Target, the ribosomal silencing factor RsfS from Lentisphaerota: MSVKKEETKKALQKLNPQELASLCAEIAEDRKAENIIQLRMTELSSLADYFVLCTGNSEPHIRAISERIARDVRERTGKHARSVEGTPESKWMVIDLGDVIVHILSPEMRELYQIESLWGDAPKVDAVKKLKKASSRKKKSETAG

Starting antibody Fv, numbered sequentially along each chain: VH: EVQLEQSGAELMKPGASVKISCKATGYTFTDYYIEWIKQRPGHSLEWIGEIDPEDGSTYYNEKVKGKVTFTADASSNTAYMQLSSLTSEDSAVYYCARIRGTSVYWGQGTTLTVSS VL: DIELTQSPATLSVTPGDSVSLSCRASQSVSFLLHWYQQKSHESPRLLIKYVPLLSSGIPSRFSGSGSGTDFTLSINSVETEDFGVYFCQQLLQYPATFGGGTKLDIK

This is the structural model for those sequences.
Amino acid sequence: MSVKKEETKKALQKLNPQELASLCAEIAEDRKAENIIQLRMTELSSLADYFVLCTGNSEPHIRAISERIARDVRERTGKHARSVEGTPESKWMVIDLGDVIVHILSPEMRELYQIESLWGDAPKVDAVKKLKKASSRKKKSETAG
Amino acid sequence: EVQLEQSGAELMKPGASVKISCKATGYTFTDYYIEWIKQRPGHSLEWIGEIDPEDGSTYYNEKVKGKVTFTADASSNTAYMQLSSLTSEDSAVYYCARIRGTSVYWGQGTTLTVSS
Amino acid sequence: DIELTQSPATLSVTPGDSVSLSCRASQSVSFLLHWYQQKSHESPRLLIKYVPLLSSGIPSRFSGSGSGTDFTLSINSVETEDFGVYFCQQLLQYPATFGGGTKLDIK
């Protein structure tokens, strides 16, 4: 039977990009992903505010991590993945959650494409910040609209 | 689904100013940056800069500082690029694009011709 | 700014040939490199993202490889619809520069 009553008892969390990236990393860890790294991309690249990178050890494992992140983020926050790209067969899947992009790769793909070079020598536990700000961004007023 | 619809071709005189529009449909306008790209005939794509429609913040390629101004109107889901002090060097096709994330969408392009 | 140098500038081939197009960055862009195809009188189309990942709807005869500073777009058995100009773009840091393009022509 559906658990819709349980679902409606839980308030959806509103998460800023950093909190969403941390949730994705937590879910990946729960699904036994390895080498989980968060990178802050804000003010460095137009692609996202955060990347979350992790390793799955097999095609089914990569698929399972991907599906669990998309499901749990939706259930916890109401946010739907805008797209899920790549395939388990390509050993690299990407979940687009807007300000956060999750990359799930095999160990082979991380080595082959030098994924580690993105964060240089930064310790894995400090991976949330890797790239230095490339240039300053001009901001318009942030006063309430 | 996702569409970026640009304003029509422009024929302008040197020294004038022009404003090109890019209307977004099929997604939440404020969730994605709008990029602007220039392509002169027979040349490569040149990234001009971007605007975040949520707060109006901008980033400009240094090569075009003082030449372009980006704005966005969330009520009409439209981004704008204004080019000032036009010269023949500004004759090009200008694209808006949505590059953020994993899916990239391009407008159809707006041809600007600057001739005396 | 990170410069992207594409070679060759023009490549003339017969349908059925297999080709490789090069994109070289002036400094590492890690895996943050996209490839676009632009046909005559059209806006660019995303072919490949993050080096090897095919965009939705792109035929499997296209593939991307490389990392760091040296990247390759490969087309296995070129078809007549593949003729056009190919651009790489780096998205590691502002400004998000493009390469100069490689024109793929019919021989």

All structures and binding effects here are computed rather than measured, and they may be mistaken.

## Step 1: VL 31, 32 and 50

What does VL F31R/L32H/Y50H do to the starting design? VL Phe31 lies against target Phe51, Trp92, His103, Ile115 and Leu118. VL Leu32 touches target Leu47 and Phe51, and VL Tyr50 touches target Trp92, Val94 and His103.

Prediction: Computed binding goes down sharply, and no reliable pose emerges. This largely hydrophobic patch probably suits charged and polar replacements poorly, though no single mutation can be blamed. The starting design remains the current lead.

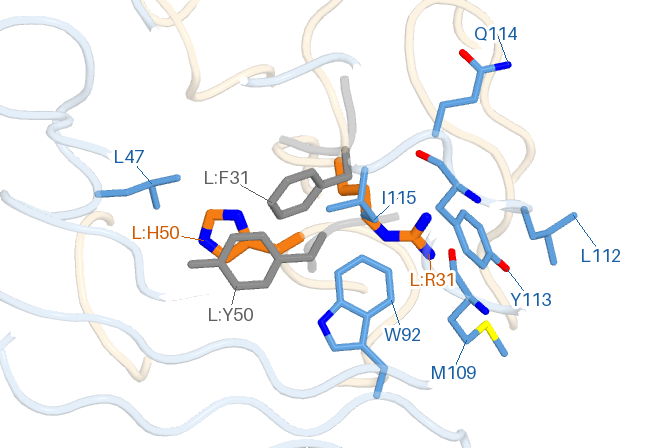
VL F31R/Y50H, laid onto the earlier pose near target Leu47, Trp92 and Ile115, with old side chains gray, new ones orange and target residues blue. Each close-up shows one of several predicted models, with close polar atoms joined by dashes; only those that persist from model to model count as bonds in the text.

## Step 2: VL 94

In CDR-L3, VL Tyr94 rests along the target loop from Glu43 to Ser46 and forms a backbone-to-backbone hydrogen bond with Leu44. How does VL Y94N fare?

Prediction: The variant ranks far lower and is dropped. Its pose is too uncertain to read, but asparagine may be too short to cover the loop.

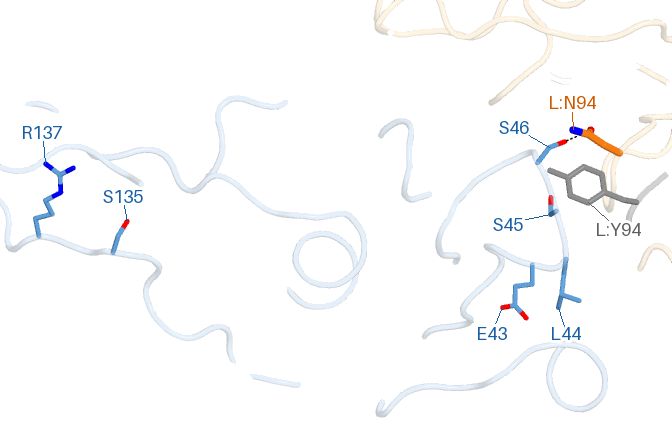
VL Y94N beside target Glu43, Leu44, Ser45 and Ser46.

## Step 3: VH 50 and 101, VL 93

VH Glu50 forms a salt bridge with target Arg137, VH Gly101 pairs its backbone with that of target Leu47, and VL Gln93 grazes target Leu44. What follows from VH E50L/G101I with VL Q93Y?

Prediction: The set is predicted to diminish binding greatly, leaving no dependable pose, and is discarded. A branched side chain at VH 101 could obstruct the close backbone approach, and leucine cannot form the salt bridge, but these effects are not separated.

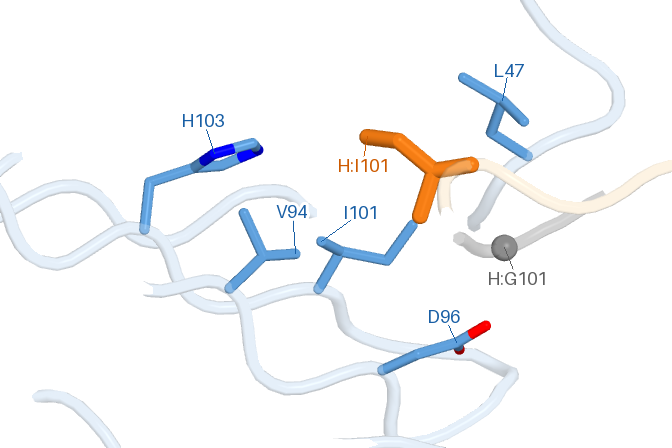
VH G101I near target Leu47, Val94, Asp96, Ile101 and His103.

## Step 4: VH 59 and 100, VL 94

What happens with VH Y59R/R100Y and VL Y94F? In CDR-H3, VH Arg100 forms salt bridges with target Asp49 and Asp99, hydrogen-bonds to the Ser46 backbone and contacts Leu47 and Ala48. VH Tyr59 brushes target Arg137, and VL Tyr94 covers target Glu43 to Ser46.

Prediction: Computed binding goes down, so the current lead stays. The pose shifts: VH Tyr100 sits against target Ser46 and Leu47, VL Phe94 holds only target Leu44, and VH Arg59 finds no lasting partner. VH Gly101 also loses its backbone bond. Removing the charge that faces the target's aspartates is a plausible, though untested, cause.

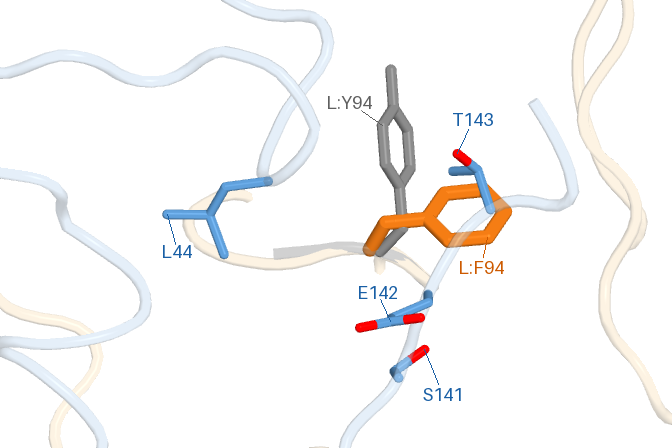
VL Y94F near target Leu44, with the old binder laid onto the new pose.

## Step 5: VH 52, VL 28 and 51

VH Asp52 is in faint contact with target Arg137, as is VL Ser28 with target Ser117, while VL Val51 leans on target Tyr113. Where does VH D52N with VL S28N/V51S rank?

Prediction: It ranks higher and becomes the current lead. VL Asn28 and Leu92 now both contact target Leu118, although VL Phe31 lets go of it. VL Ser51 only skims target Tyr113, whose backbone gains a hydrogen bond from VL Ser67, and VH Asn52 stays peripheral. A better fit along this helical stretch may explain the combined gain.

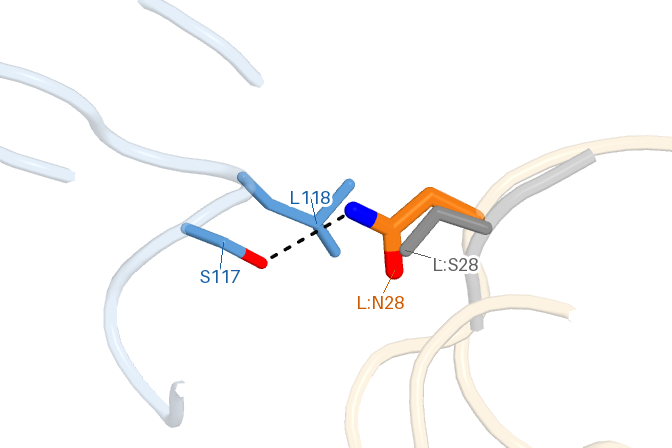
VL S28N next to target Ser117 and Leu118.

## Step 6: VH 52, VL 28 and 31

What if VH N52D and VL N28S/F31I restore two original residues and replace a ring? VH Asn52 grazes target Arg137, VL Asn28 touches target Leu118, and VL Phe31 nestles among target Phe51, Trp92, His103 and Ile115.

Prediction: Computed binding falls steeply, no trustworthy pose is found, and the variant is set aside. The starting design has a defined pose with both restored residues, so suspicion falls on F31I. Isoleucine is hydrophobic but may not fill the space of a flat ring.

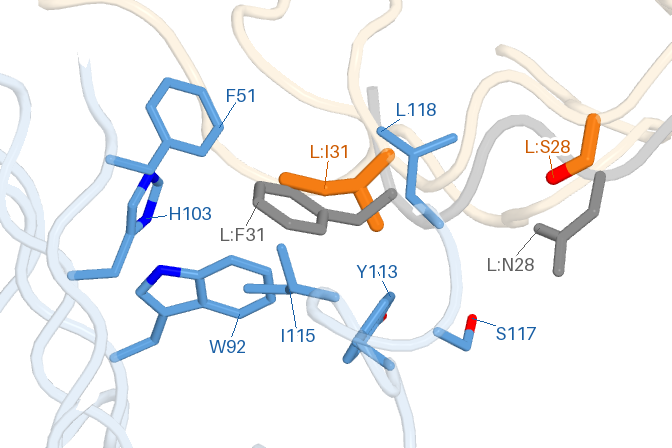
VL N28S/F31I with target Phe51, Trp92, His103, Ile115 and Leu118.

## Step 7: VL 94

VL Tyr94 still spans target Glu43 to Ser46 and holds the Leu44 backbone. What is the effect of VL Y94K?

Prediction: This mutation is predicted to boost binding greatly, giving a new current lead. VL Lys94 keeps the backbone bond and lies along target Glu43 and Leu44. VH Glu50 trades its salt bridge to target Arg137 for a hydrogen bond to Ser46, and VL Ser30 gains one to target Trp119. Lysine probably supplies the reach that asparagine lacks, and its charge may suit target Glu43, although no salt bridge appears.

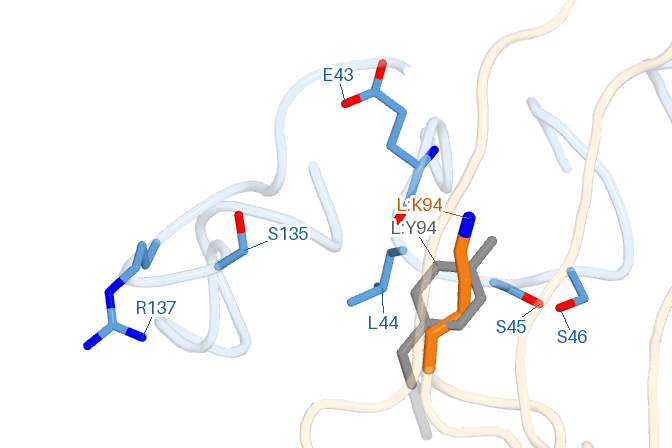
VL Y94K alongside target Glu43 to Ser46 and Arg137.

## Step 8: VH 58, VL 50 and 51

In CDR-L2, VL Tyr50 now contacts target Leu47, Phe51 and His103, and VL Ser51 contacts target Tyr113. VH Thr58 has no stable partner. How does VH T58E with VL Y50S/S51G compare?

Prediction: Computed binding goes up, and the variant takes over as the current lead. VL Ser50 just reaches target Leu47, VL Gly51 brushes target Trp92 and Tyr113, and VH Glu58 remains unengaged. Smaller residues might relieve crowding, but the thinner contacts do not explain the gain.

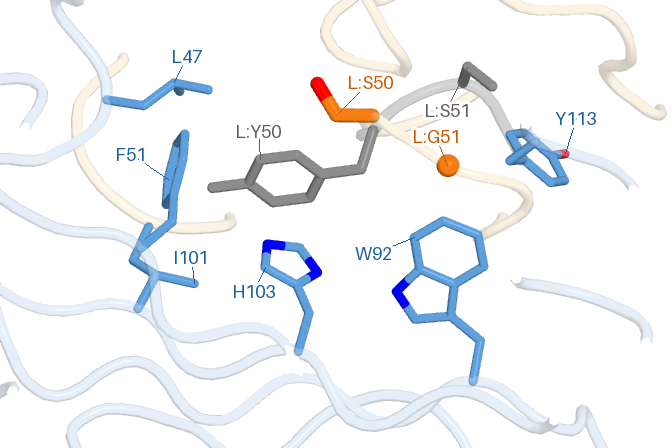
VL Y50S/S51G facing target Leu47, Phe51, Trp92, His103 and Tyr113.

## Step 9: VH 35 and 59, VL 53

What comes of VH E35Q/Y59F with VL L53D? VH Glu35 lightly touches target Ser46, VH Tyr59 makes no lasting contact, and VL Leu53 rests on target Val94.

Prediction: The combination ranks much lower and is not kept. VH contacts at the mutated sites are unchanged. VL Asp53 hydrogen-bonds to the backbone of target Gly86 but sits close to Glu85. Repulsion between these acids, together with the lost hydrophobic contact, is the likeliest cause.

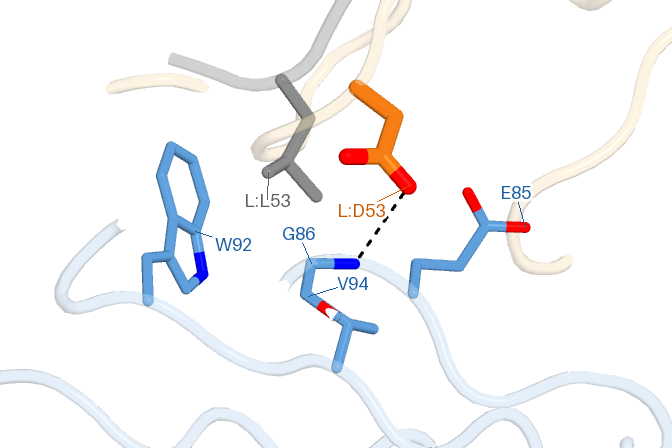
VL L53D near target Glu85, Gly86, Trp92 and Val94.

## Step 10: VL 51

VL Gly51 makes only glancing contact with target Trp92 and Tyr113. What does VL G51P change?

Prediction: Proline is predicted to diminish binding, so glycine stays. VL Pro51 presses on target Tyr113 and hydrogen-bonds to it through its own backbone, but neighboring VL Pro52 loses target Trp92. Consecutive prolines may stiffen the loop into a less suitable shape.

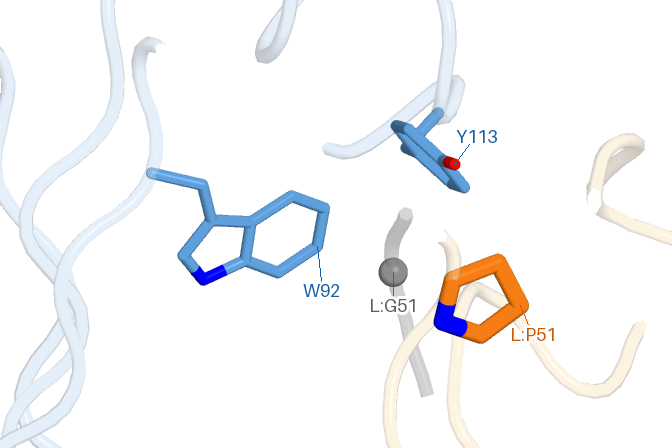
VL G51P beside target Trp92 and Tyr113.

## Step 11: VH 50 and 55, VL 96

VH Glu50 hydrogen-bonds to target Ser46, which VL Ala96 just touches, while VH Asp55 has no regular partner. How does VH E50Q/D55Y with VL A96H perform?

Prediction: Computed binding is about the same, and the current lead stands. VH Gln50 keeps the hydrogen bond, suggesting that charge is unnecessary there, and VH Tyr55 stays free. VL His96 contacts target Ser45 and hydrogen-bonds to Ser46. These gains may be offset as VH Asp31 loosens its hold on target Arg82.

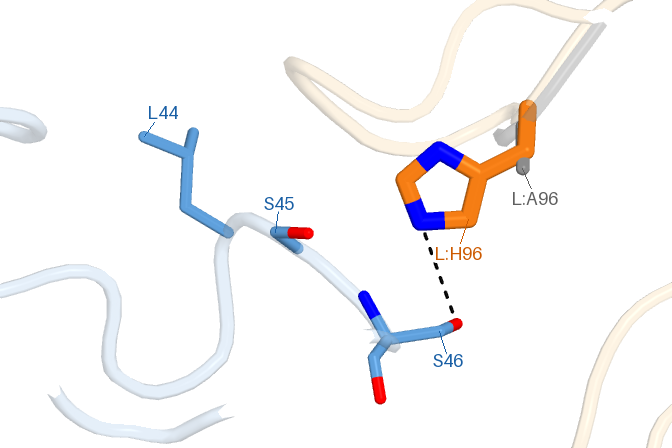
VL A96H next to target Leu44, Ser45 and Ser46.

## Step 12: VH 58, VL 94 and 96

VH Glu58 has no steady contact, VL Lys94 lies along target Glu43 and Leu44, and VL Ala96 skims target Ser46. What results from VH E58T with VL K94Y/A96R?

Prediction: The variant ranks lower and is not carried forward. VH Thr58 pairs with the backbone of target Lys138, and VL Arg96 bonds to that of target Leu44. VL Tyr94 touches target Leu44 and hydrogen-bonds to Arg137, but lacks lysine's Glu43 contact and backbone bond. Given step 7, losing the lysine probably contributes.

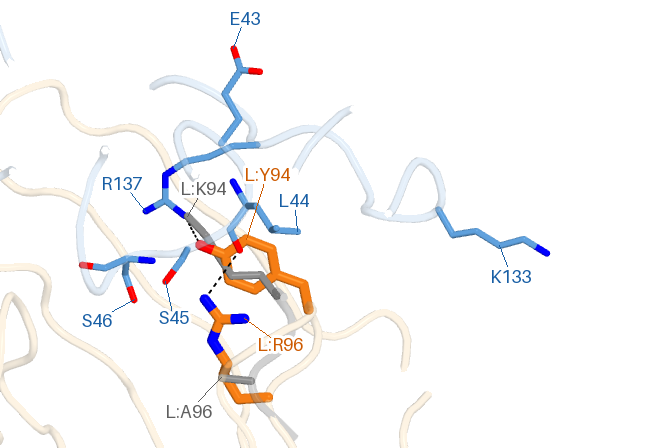
VL K94Y/A96R with target Glu43 to Ser46 and Arg137.

## Step 13: VH 57

In CDR-H2, VH Ser57 no longer has a consistent contact with the target. What does VH S57M do?

Prediction: The ranking hardly moves, and serine is retained. Methionine finds no partner either, which probably explains the indifference.

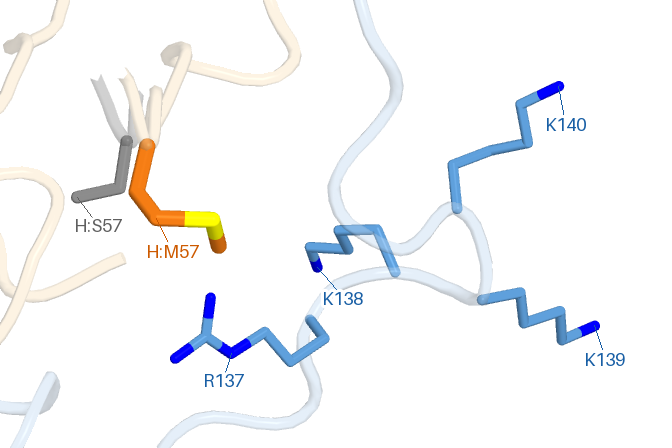
VH S57M with target Arg137 to Lys140.

## Step 14: VL 50

VL Ser50 only brushes target Leu47. How does VL S50G compare with the current lead?

Prediction: Computed binding is essentially unchanged, so serine stays. Glycine makes no stable contact, suggesting that the serine side chain contributes little.

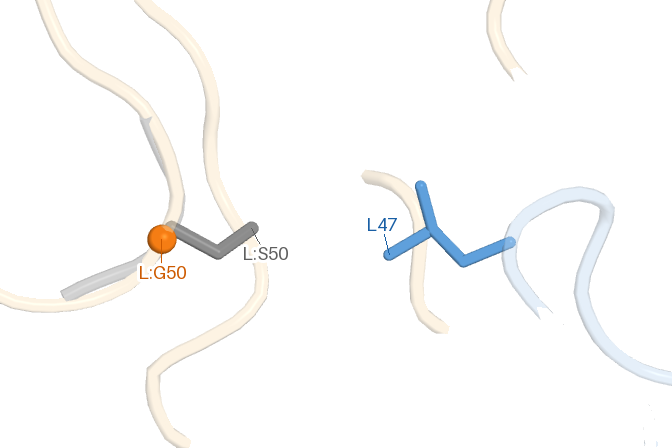
VL S50G near target Leu47.

## Step 15: VL 51

VL Gly51 sits at the fringe of target Trp92 and Tyr113. What happens with VL G51Y?

Prediction: It ranks about level, and the current lead is kept. VL Tyr51 hydrogen-bonds to target Glu85 and lies against Trp92, Val94 and His103, while VL Leu53 moves from target Val94 to Gly86. The ring may partly replace existing packing. Its tolerance also suggests that proline's drawback is backbone restriction rather than size.

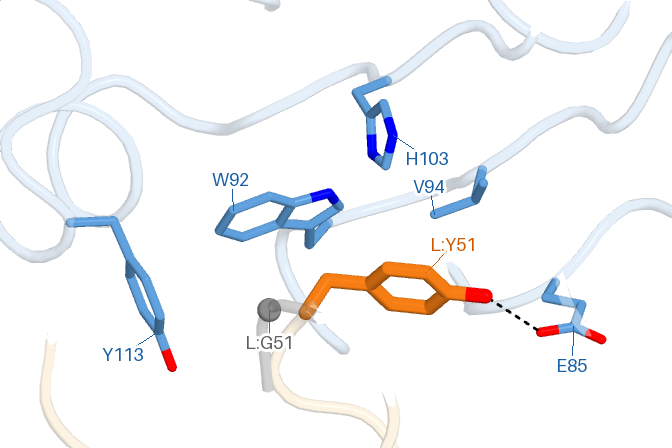
VL G51Y among target Glu85, Trp92, Val94, His103 and Tyr113.

## The resulting design

The best design overall comes from step 8 and ranks far higher than the start, with a confidently modelled interface. It carries VH D52N/T58E and VL S28N/Y50S/V51G/Y94K.

Its sequence: VH: EVQLEQSGAELMKPGASVKISCKATGYTFTDYYIEWIKQRPGHSLEWIGEINPEDGSEYYNEKVKGKVTFTADASSNTAYMQLSSLTSEDSAVYYCARIRGTSVYWGQGTTLTVSS VL: DIELTQSPATLSVTPGDSVSLSCRASQNVSFLLHWYQQKSHESPRLLIKSGPLLSSGIPSRFSGSGSGTDFTLSINSVETEDFGVYFCQQLLQKPATFGGGTKLDIK

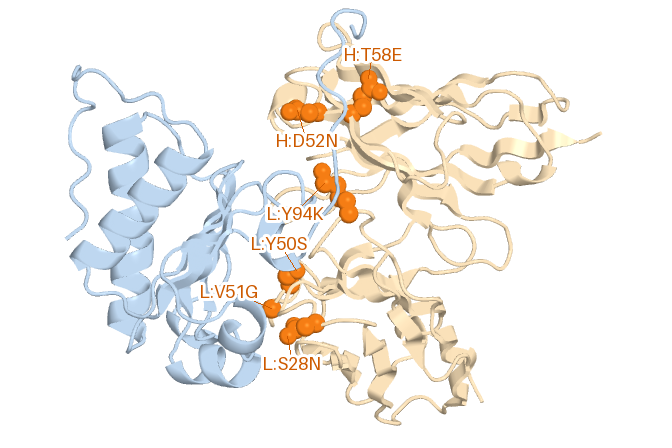
The whole final complex, with the target pale blue, the binder pale orange and side chains that differ from the start as orange spheres.

## What this target wants from a binder

Along the target loop from Glu43 to Asp49, the predictions favor backbone hydrogen bonds from VL Lys94, VL Leu91 and VH Gly101. The clearest single preference is for long, positively charged lysine at VL 94. They also favor keeping VH Arg100 opposite target Asp49 and Asp99, and a hydrogen-bonding side chain at VH 50 for target Ser46.

On the target's strands and adjoining helices, the favored designs keep aromatic VL Phe31 against target Trp92, His103 and Ile115, with hydrophobic support from VL Leu32, Pro52, Leu53 and Leu92. Salt bridges join VL Lys49 to target Glu85 and VH Asp31 to target Arg82. Much of this is inferred from retained contacts and combined mutations. Small residues suffice at VL 50 and 51, and contacts with the target's tail around Arg137 appear dispensable.

The predictions argue against asparagine at VL 94 and proline at VL 51. Less directly, they disfavor replacing VL Phe31 or VH Arg100, adding bulk at VH 101, and placing an acid at VL 53 beside target Glu85.